# Mutating a nanobody against a MADF domain-containing protein

Target, a MADF domain-containing protein (possibly a single domain of it): MSSKLFDTIEFLKSYEEHPCLWNKTIPDFHNRLKRDAAEEQLLPISGLANIKELHAKIRSIRGTYNQEVAKINKSMRTGSGTSDIYKPKLQWFSYADSFLRKNVDLNMQTESNLVS

Starting nanobody (VHH): EVQLVESGGGLVQPGGSLRLSCAASGFTISFYDMAWFRQAPGKEREFVAESDTDGDLYYGASVVGRFTMSRDDSKNTVYLQMNSLRAEDTAVYYCAAERDPFVGTYEEYWGQGTLVTVSS

Predicted structure:
Amino acid sequence: MSSKLFDTIEFLKSYEEHPCLWNKTIPDFHNRLKRDAAEEQLLPISGLANIKELHAKIRSIRGTYNQEVAKINKSMRTGSGTSDIYKPKLQWFSYADSFLRKNVDLNMQTESNLVS
Amino acid sequence: EVQLVESGGGLVQPGGSLRLSCAASGFTISFYDMAWFRQAPGKEREFVAESDTDGDLYYGASVVGRFTMSRDDSKNTVYLQMNSLRAEDTAVYYCAAERDPFVGTYEEYWGQGTLVTVSS
């Protein structure tokens, strides 16, 4: 009997295969049936007890990732020394960043909407 | 402008209580799943509690029985009553709002956080 230990990188690999759960630019992101099916497939891989725990885990991971990106962006704007750019210490950050960054950059691009 | 503003954090002894508030502006909370998360230094954000649009309440295993979430739609505010506090409850507490993407445009908002320190 394996003891349960959540592996965020293994989870992210499976999560990445379900773009309807993370890619806000595709129509399937808004498709209830596709999202529900994706969550049902992802749940047993996660080892979590139910869909509510899965959803909460996804929000926790995304919230943590977005906070790290915000730290990077802040360090770039205050850049009195460009070598002082913040470097995330999370072992899974680079993997998440390989597919989640575009959604974060889209949110950051809303600054132009605030100017007009 | 959308904002979630947490308040009520502070220093408290183990066994004590605090009540956190999260005031929302720029949207109506009645259409959102409202939640509390927390993040201890150097750790990932952890789910604490959720009040969904049907009024159902959900709690993380580490806080069930000790924390109670509520919402007041007339004040556009959610609350977290934290009782029997322990040192491991020390964290920055974040309010979050999420709208189901199939009900319209997907929206997810986070507050800036309020610090809770439980120390003897």

The site was mostly helical and rich in basic side chains. It included target residues K24, F29, H30, R32 and R35, a stretch from K52 to Q67 carrying R59 and R62, and W92. Numbering runs sequentially along each chain, with no antibody scheme.

In the starting complex, the binder's framework residues F37, E44, R45, F47 and W110 lay against the target's A56, R59, S60, G63, T64 and W92. From CDR2, E50 formed salt bridges with target K52 and R59, and Y58 rested on K52. From CDR3, E98 engaged target H55 and R59, F102 touched R32, and Y106 lay on K24 and F29.

Every structure and binding outcome here was computed, and none was measured in an experiment.

## 1. E to Y at position 98

With E changed to Y at position 98 in CDR3, predicted affinity fell below that of the starting design. The glutamate had hydrogen-bonded to target H55 and formed a salt bridge with target R59 while packing against it. Tyrosine is bulkier and uncharged, so it cannot replace that charge pairing. The mutant could not be placed on the target with confidence.

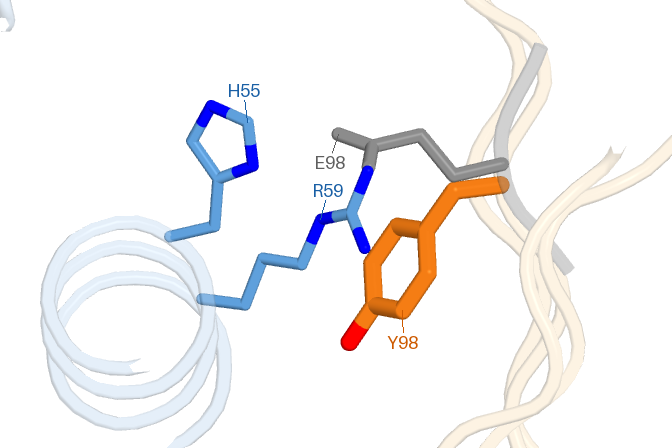
E to Y at position 98 beside target H55 and R59, with the old side chain in gray, the new one in orange and target residues in blue. These views use one predicted model apiece and draw its polar contacts as dashes; the text counts only contacts that most of the models share.

## 2. G to D at position 104

The modelled interface improved when G became D at position 104 in CDR3, and this mutant became the running best. Either residue only grazed target H30, so direct contact did not explain the result. Elsewhere, binder F102 reached target N31, the backbone of binder V103 hydrogen-bonded to H30, and binder E108 formed a salt bridge with R62. Binder E44 and R45 lost contacts around target G63 and T64. Aspartate may have restrained the loop, or its charge may have suited the basic surface.

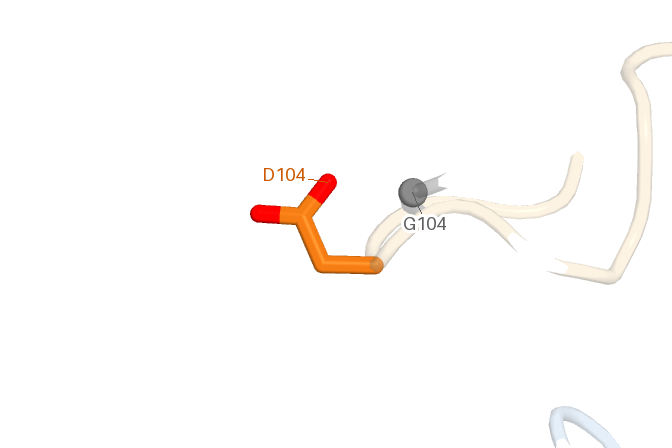
G to D at position 104, with no target residue near enough to be drawn.

## 3. E to A at position 98

Changing E to A at position 98 lowered predicted affinity sharply. In the running best, this glutamate formed salt bridges with both target R59 and R62. Alanine has neither the reach nor the charge to meet them, and no reliable binding mode emerged.

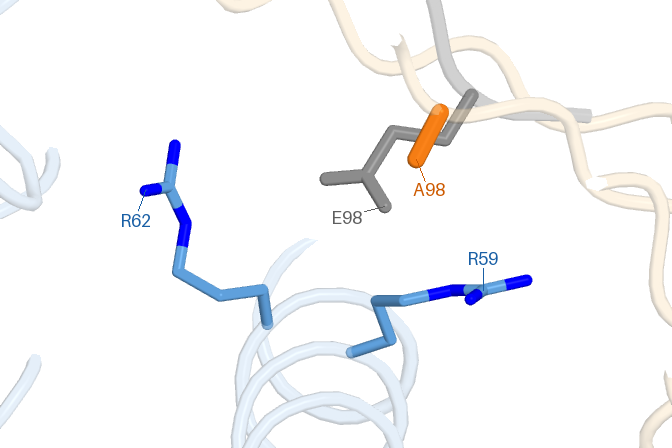
E to A at position 98, shown with target R59 and R62.

## 4. E to Y at position 98

The mutation of E to Y at position 98, now made alongside D104, scored far below the running best in the prediction. Tyrosine still leaned on target R59, but the salt bridges to R59 and R62 disappeared and the binder shifted. Packing alone seemed a poor substitute for the carboxylate.

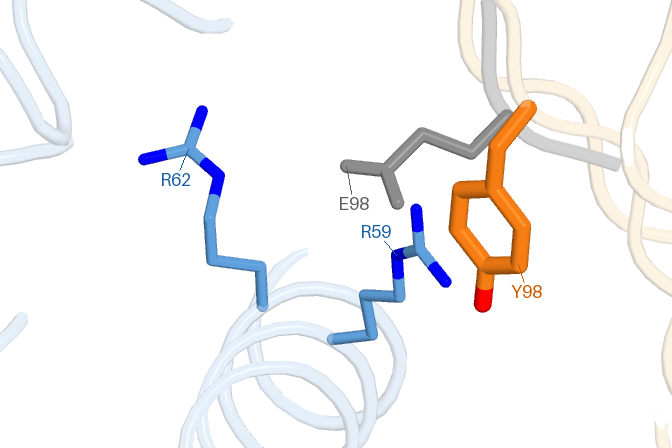
E to Y at position 98, with target R59 and R62.

## 5. A to Q at position 97

After A was changed to Q at position 97, near the base of CDR3, the modelled interface deteriorated greatly. The alanine had made only glancing contact with target R59, and the mutant's placement was uncertain. So little contact could hardly explain the loss, but a longer side chain may have crowded the foot of the loop.

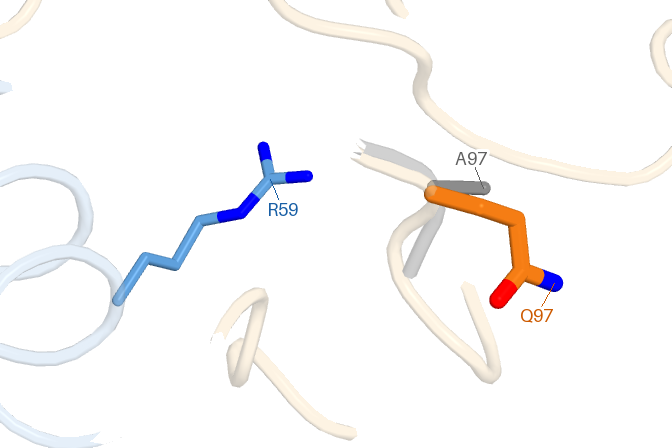
A to Q at position 97 near target R59, with the mutant overlaid on the earlier design's pose.

## 6. Y to D at position 106

Predicted affinity dropped steeply with Y to D at position 106 in CDR3. The tyrosine had lain against target K24 and F29 and hydrogen-bonded to R62. With aspartate, no dependable complex was modelled. A negative charge, though plausible beside lysine and arginine, apparently could not make up for the ring and its reach.

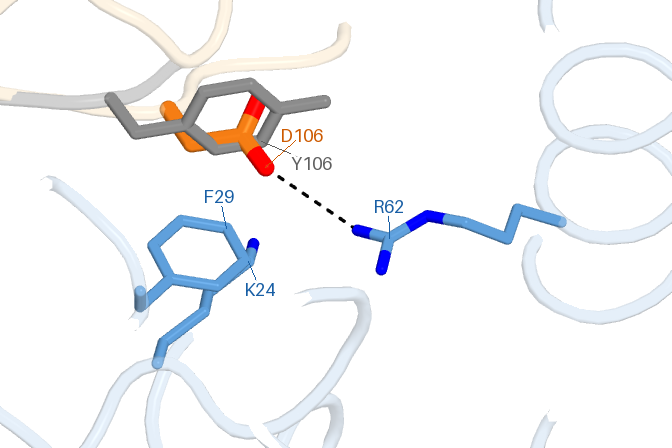
Y to D at position 106, among target K24, F29 and R62.

## 7. A to I at position 97

Replacing A with I at position 97 brought a large fall in predicted affinity. Where alanine had just brushed target R59, isoleucine left the binder without a trustworthy pose. A polar and a hydrophobic replacement had now fared alike, which suggested that size was the difficulty.

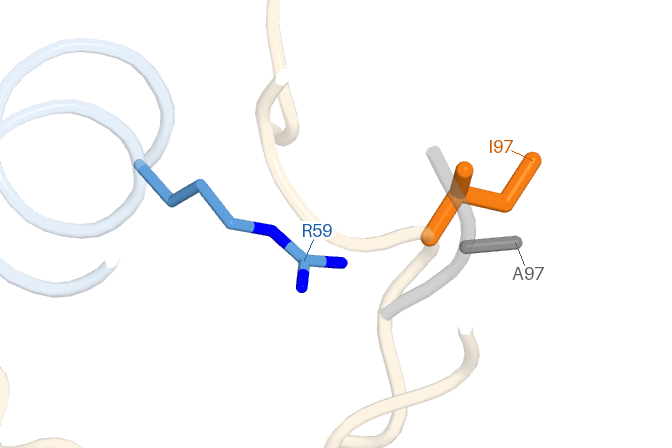
A to I at position 97 near target R59, with the mutant superimposed on the earlier design's pose.

## 8. P to N at position 101 and E to Y at position 108

This mutant combined P to N at position 101 with E to Y at position 108, both in CDR3, and its modelled interface was far poorer. The proline had packed against target F29 and R35, with a backbone hydrogen bond to H30. The glutamate had paired with target R62 and hydrogen-bonded to N66. No convincing pose remained. Loss of the rigid ring or of the charge could have been responsible, and their effects could not be separated.

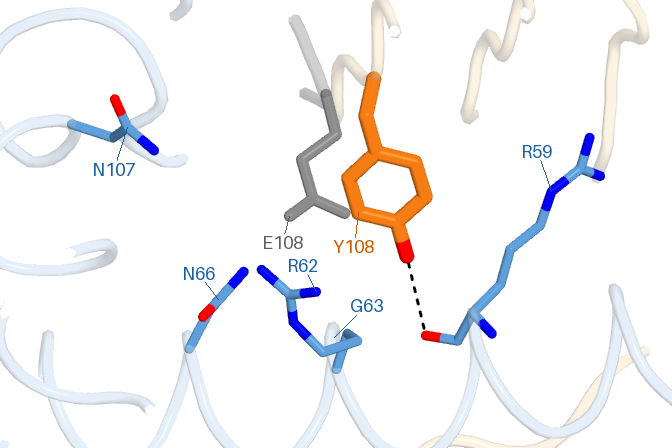
E to Y at position 108, with target R59, R62, G63, N66 and N107.

## 9. P to E at position 101

Predicted affinity fell when P became E at position 101. The proline's contacts with target F29, H30 and R35 gave way to a marginal touch on R32. The binder shifted, its F102 left target N31 and R35, and its R45 lost a hydrogen bond to Q67. Proline's compact shape and fixed backbone probably mattered more here than an extra charge.

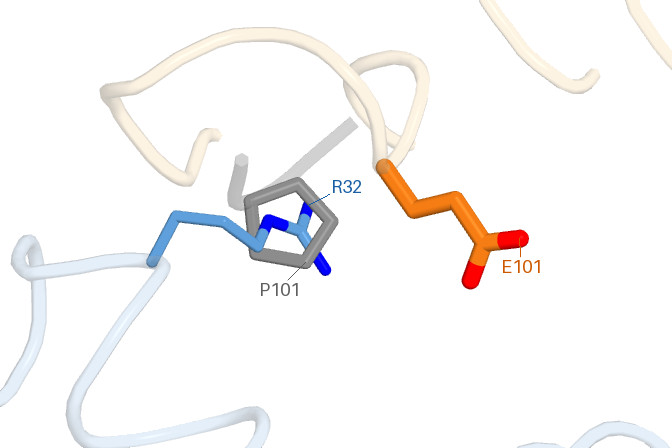
P to E at position 101 near target R32, with the old binder laid onto the new pose.

## 10. F to T at position 102

With F changed to T at position 102 in CDR3, predicted affinity rose, and the mutation was carried forward. Phenylalanine had rested on target N31, R32 and R35. Threonine sat against H30 and R32 and added a hydrogen bond to R32, while binder D100 gained a salt bridge to the same arginine. The smaller, polar side chain may have let the loop meet R32 with better-matched partners.

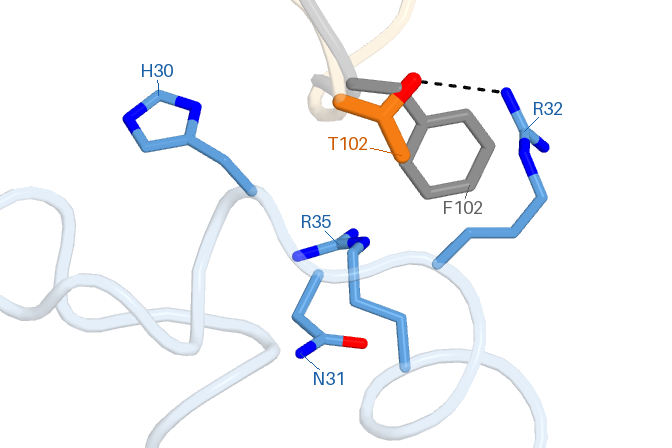
F to T at position 102, with target H30, N31, R32 and R35.

## 11. E to H at position 98 and T to I at position 102

Together, E to H at position 98 and T to I at position 102 scored far below the running best in the prediction. Histidine stayed against target R59 without the salt bridge, and isoleucine stayed against H30 and R32 without the hydrogen bond. The pose moved, breaking the bond from binder D33's backbone to target R59 and those from binder Y106 and E108 to R62. Earlier mutants made position 98 a suspect, but isoleucine was never tested alone.

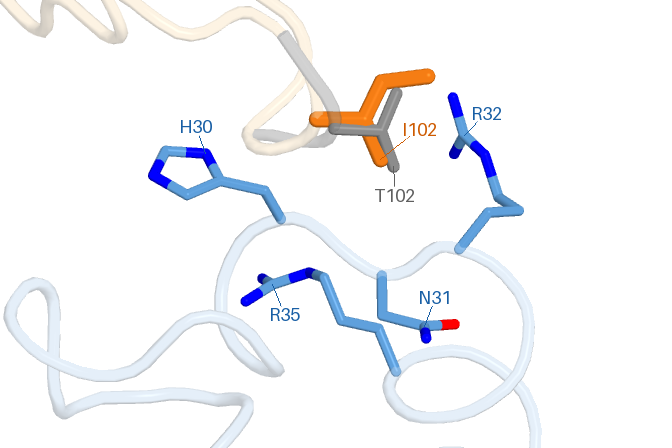
T to I at position 102, with target H30, N31, R32 and R35.

## 12. D to G at position 100 and E to M at position 108

The modelled interface deteriorated severely with D to G at position 100 and E to M at position 108. These CDR3 acids had formed salt bridges with target R32 and R62, respectively. Neither replacement is charged, glycine may also have loosened the loop, and the mutant's position on the target was unresolved. The loss could not be assigned to either mutation alone.

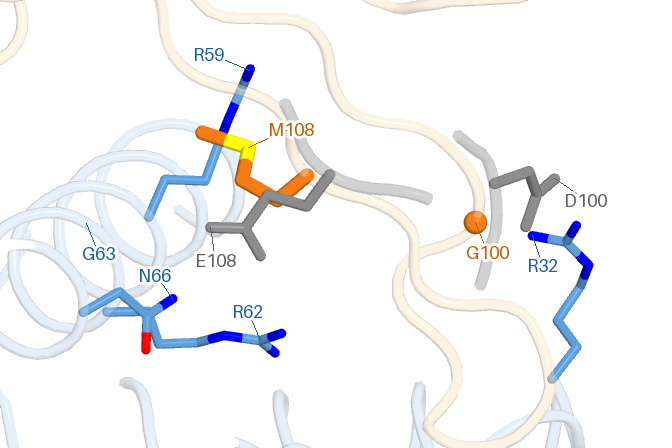
D to G at position 100 and E to M at position 108, overlaid on the earlier design's pose, with target R32, R59, R62, G63 and N66.

## 13. Y to L at position 106

Mutating Y to L at position 106 cut predicted affinity substantially. Leucine preserved the packing on target K24 and F29 but could not hydrogen-bond to R62. The backbone bond to target H30 also passed from binder V103 to D104. Hydrophobic contact alone appeared insufficient, pointing to a role for tyrosine's hydroxyl, its flat ring or both.

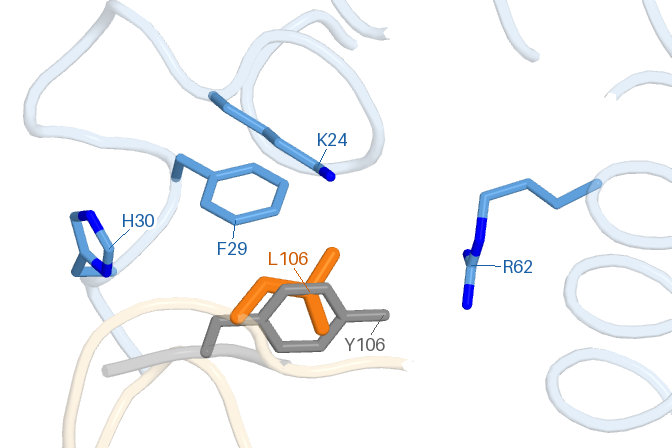
Y to L at position 106, with target K24, F29, H30 and R62.

## 14. Y to R at position 106

Predicted affinity also fell a long way with Y to R at position 106. Arginine kept contact with target F29 but lost K24 and R62, whose positive charges may have repelled it. The backbone of binder R45 gained a bond to target T64, but hydrogen bonds from binder D33, R45 and V103 to target R59, Q67 and H30, respectively, were lost.

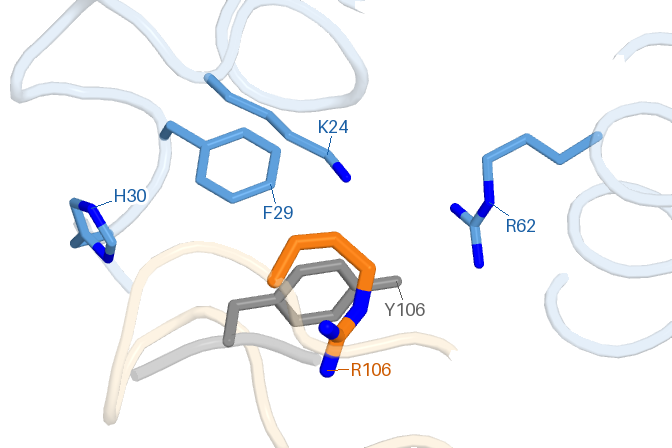
Y to R at position 106, shown with target K24, F29, H30 and R62.

## 15. A to V at position 96

When A became V at position 96, at the start of CDR3, the modelled interface deteriorated. Both residues scarcely touched target R59. Binder Q39 took over from R45 in bonding to target Q67, binder E44 and R45 settled against T64 and G63, and binder D33 lost its backbone bond to R59. The branched side chain may have nudged the framework, though the contacts offered no clear cause.

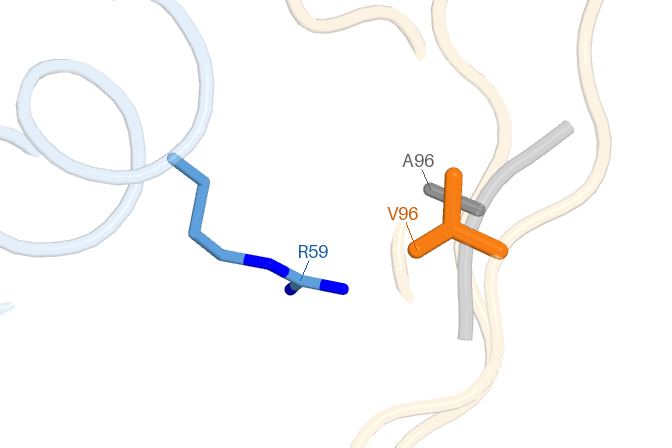
A to V at position 96, near target R59.

## 16. E to M at position 98

The mutant with E changed to M at position 98 had a much lower predicted affinity. Methionine is close to glutamate in length but cannot form its salt bridge with target R59, and no credible pose was found. This strengthened the inference that charge mattered at this position.

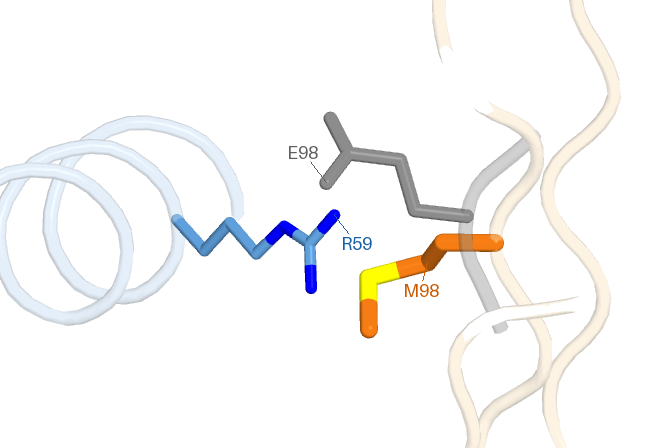
E to M at position 98, beside target R59.

## 17. Y to K at position 106

With Y to K at position 106, the modelled interface worsened markedly. Lysine abandoned target K24, F29 and R62 and only skimmed target T110. Binder E44 and R45 picked up contacts with target T64, while binder D33 and V103 lost their backbone bonds to R59 and H30. A flexible cation seemed ill suited to a spot that was both aromatic and basic.

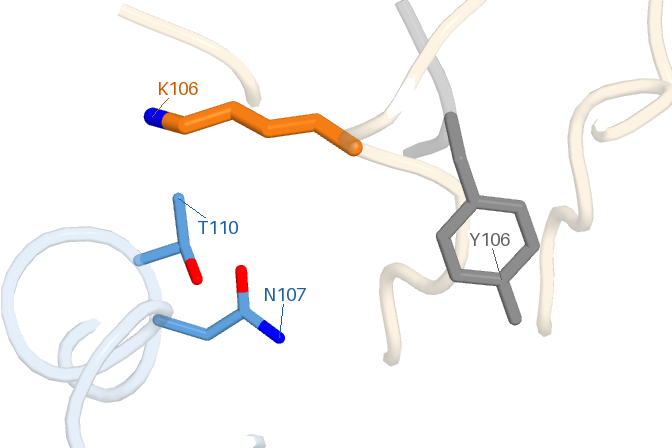
Y to K at position 106 near target N107 and T110, with the old binder placed onto the new pose.

## 18. Y to R at position 58 and T to E at position 102

Pairing Y to R at position 58 in CDR2 with T to E at position 102 raised predicted affinity, and both mutations entered the running best. Arginine kept the tyrosine's packing on target K52 and added a hydrogen bond to its backbone. Glutamate gave up contact with target H30 but replaced threonine's hydrogen bond to R32 with a salt bridge. Binder F37 and W110 gained contact with target A56 and R59, respectively, while binder E50 lost its salt bridge to K52 and P101 left F29. Either new polar interaction could have helped, as neither mutation was tested alone.

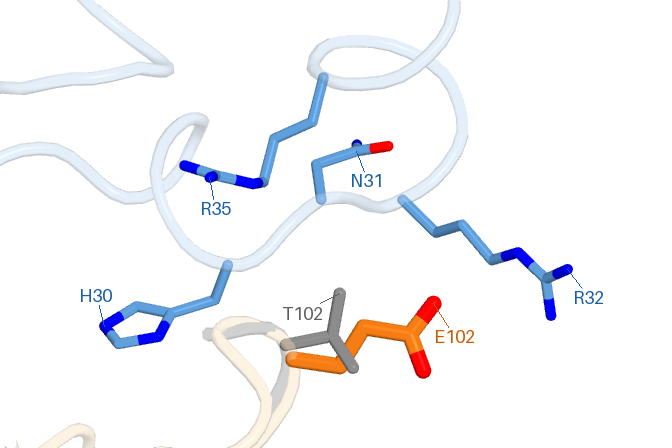
T to E at position 102, with target H30, N31, R32 and R35.

## 19. V to S at position 103

Changing V to S at position 103 in CDR3 left predicted affinity essentially level, and valine was retained. Both residues hydrogen-bonded to target H30 through the backbone, which probably explained why the side chain mattered so little.

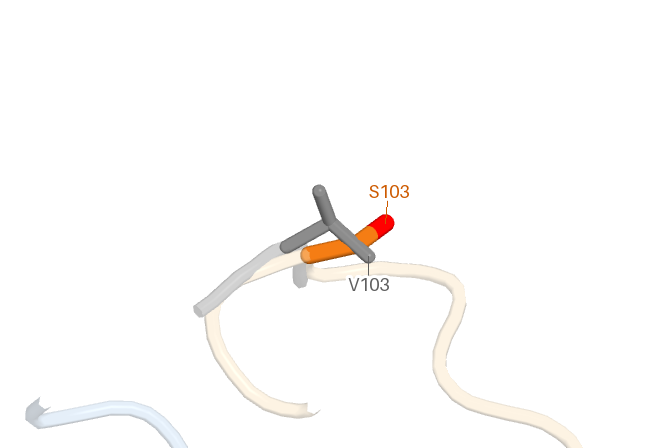
V to S at position 103, with no target residue close enough to appear.

## The final design

Best design overall, from mutant 18: EVQLVESGGGLVQPGGSLRLSCAASGFTISFYDMAWFRQAPGKEREFVAESDTDGDLRYGASVVGRFTMSRDDSKNTVYLQMNSLRAEDTAVYYCAAERDPEVDTYEEYWGQGTLVTVSS

It differed from the start by Y to R at position 58, F to E at position 102 (by way of T) and G to D at position 104. Its predicted affinity was far higher, and its interface was modelled with confidence.

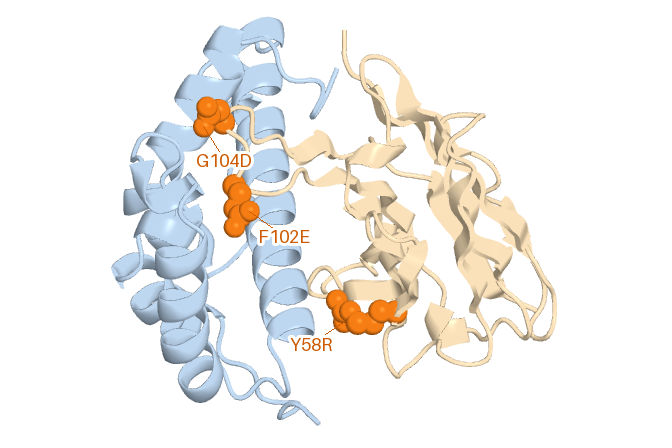
The final complex, with the target in pale blue, the binder in pale orange and side chains that differ from the start as orange spheres.

## What the predictions favored

The predictions favored a binder whose CDR3 met the target's arginines with well-placed acids. Binder E98 paired with target R59 and R62, and every replacement was unfavorable. Binder D33 in CDR1 and E108 added salt bridges to R59 and R62, respectively, though neither was mutated alone. Position 102 did better with a polar partner for target R32: threonine by itself, then glutamate together with binder R58, which reached the backbone of target K52. Aspartate was preferred to glycine at 104, apparently indirectly.

Shape counted too. Binder Y106 combined packing on target K24 and F29 with a hydrogen bond to R62, and P101 sat against target H30 and R35. Position 103 accepted valine or serine. The unmutated framework residues F37, E44, R45, F47, Y94 and W110 covered the target from A56 to Q67 and at W92.

The predictions argued against removing the charge at 98, enlarging the alanines at 96 and 97, or putting an aliphatic or charged residue at 106. Even on this basic surface, they disfavored acids that displaced the proline at 101 or the tyrosine at 106.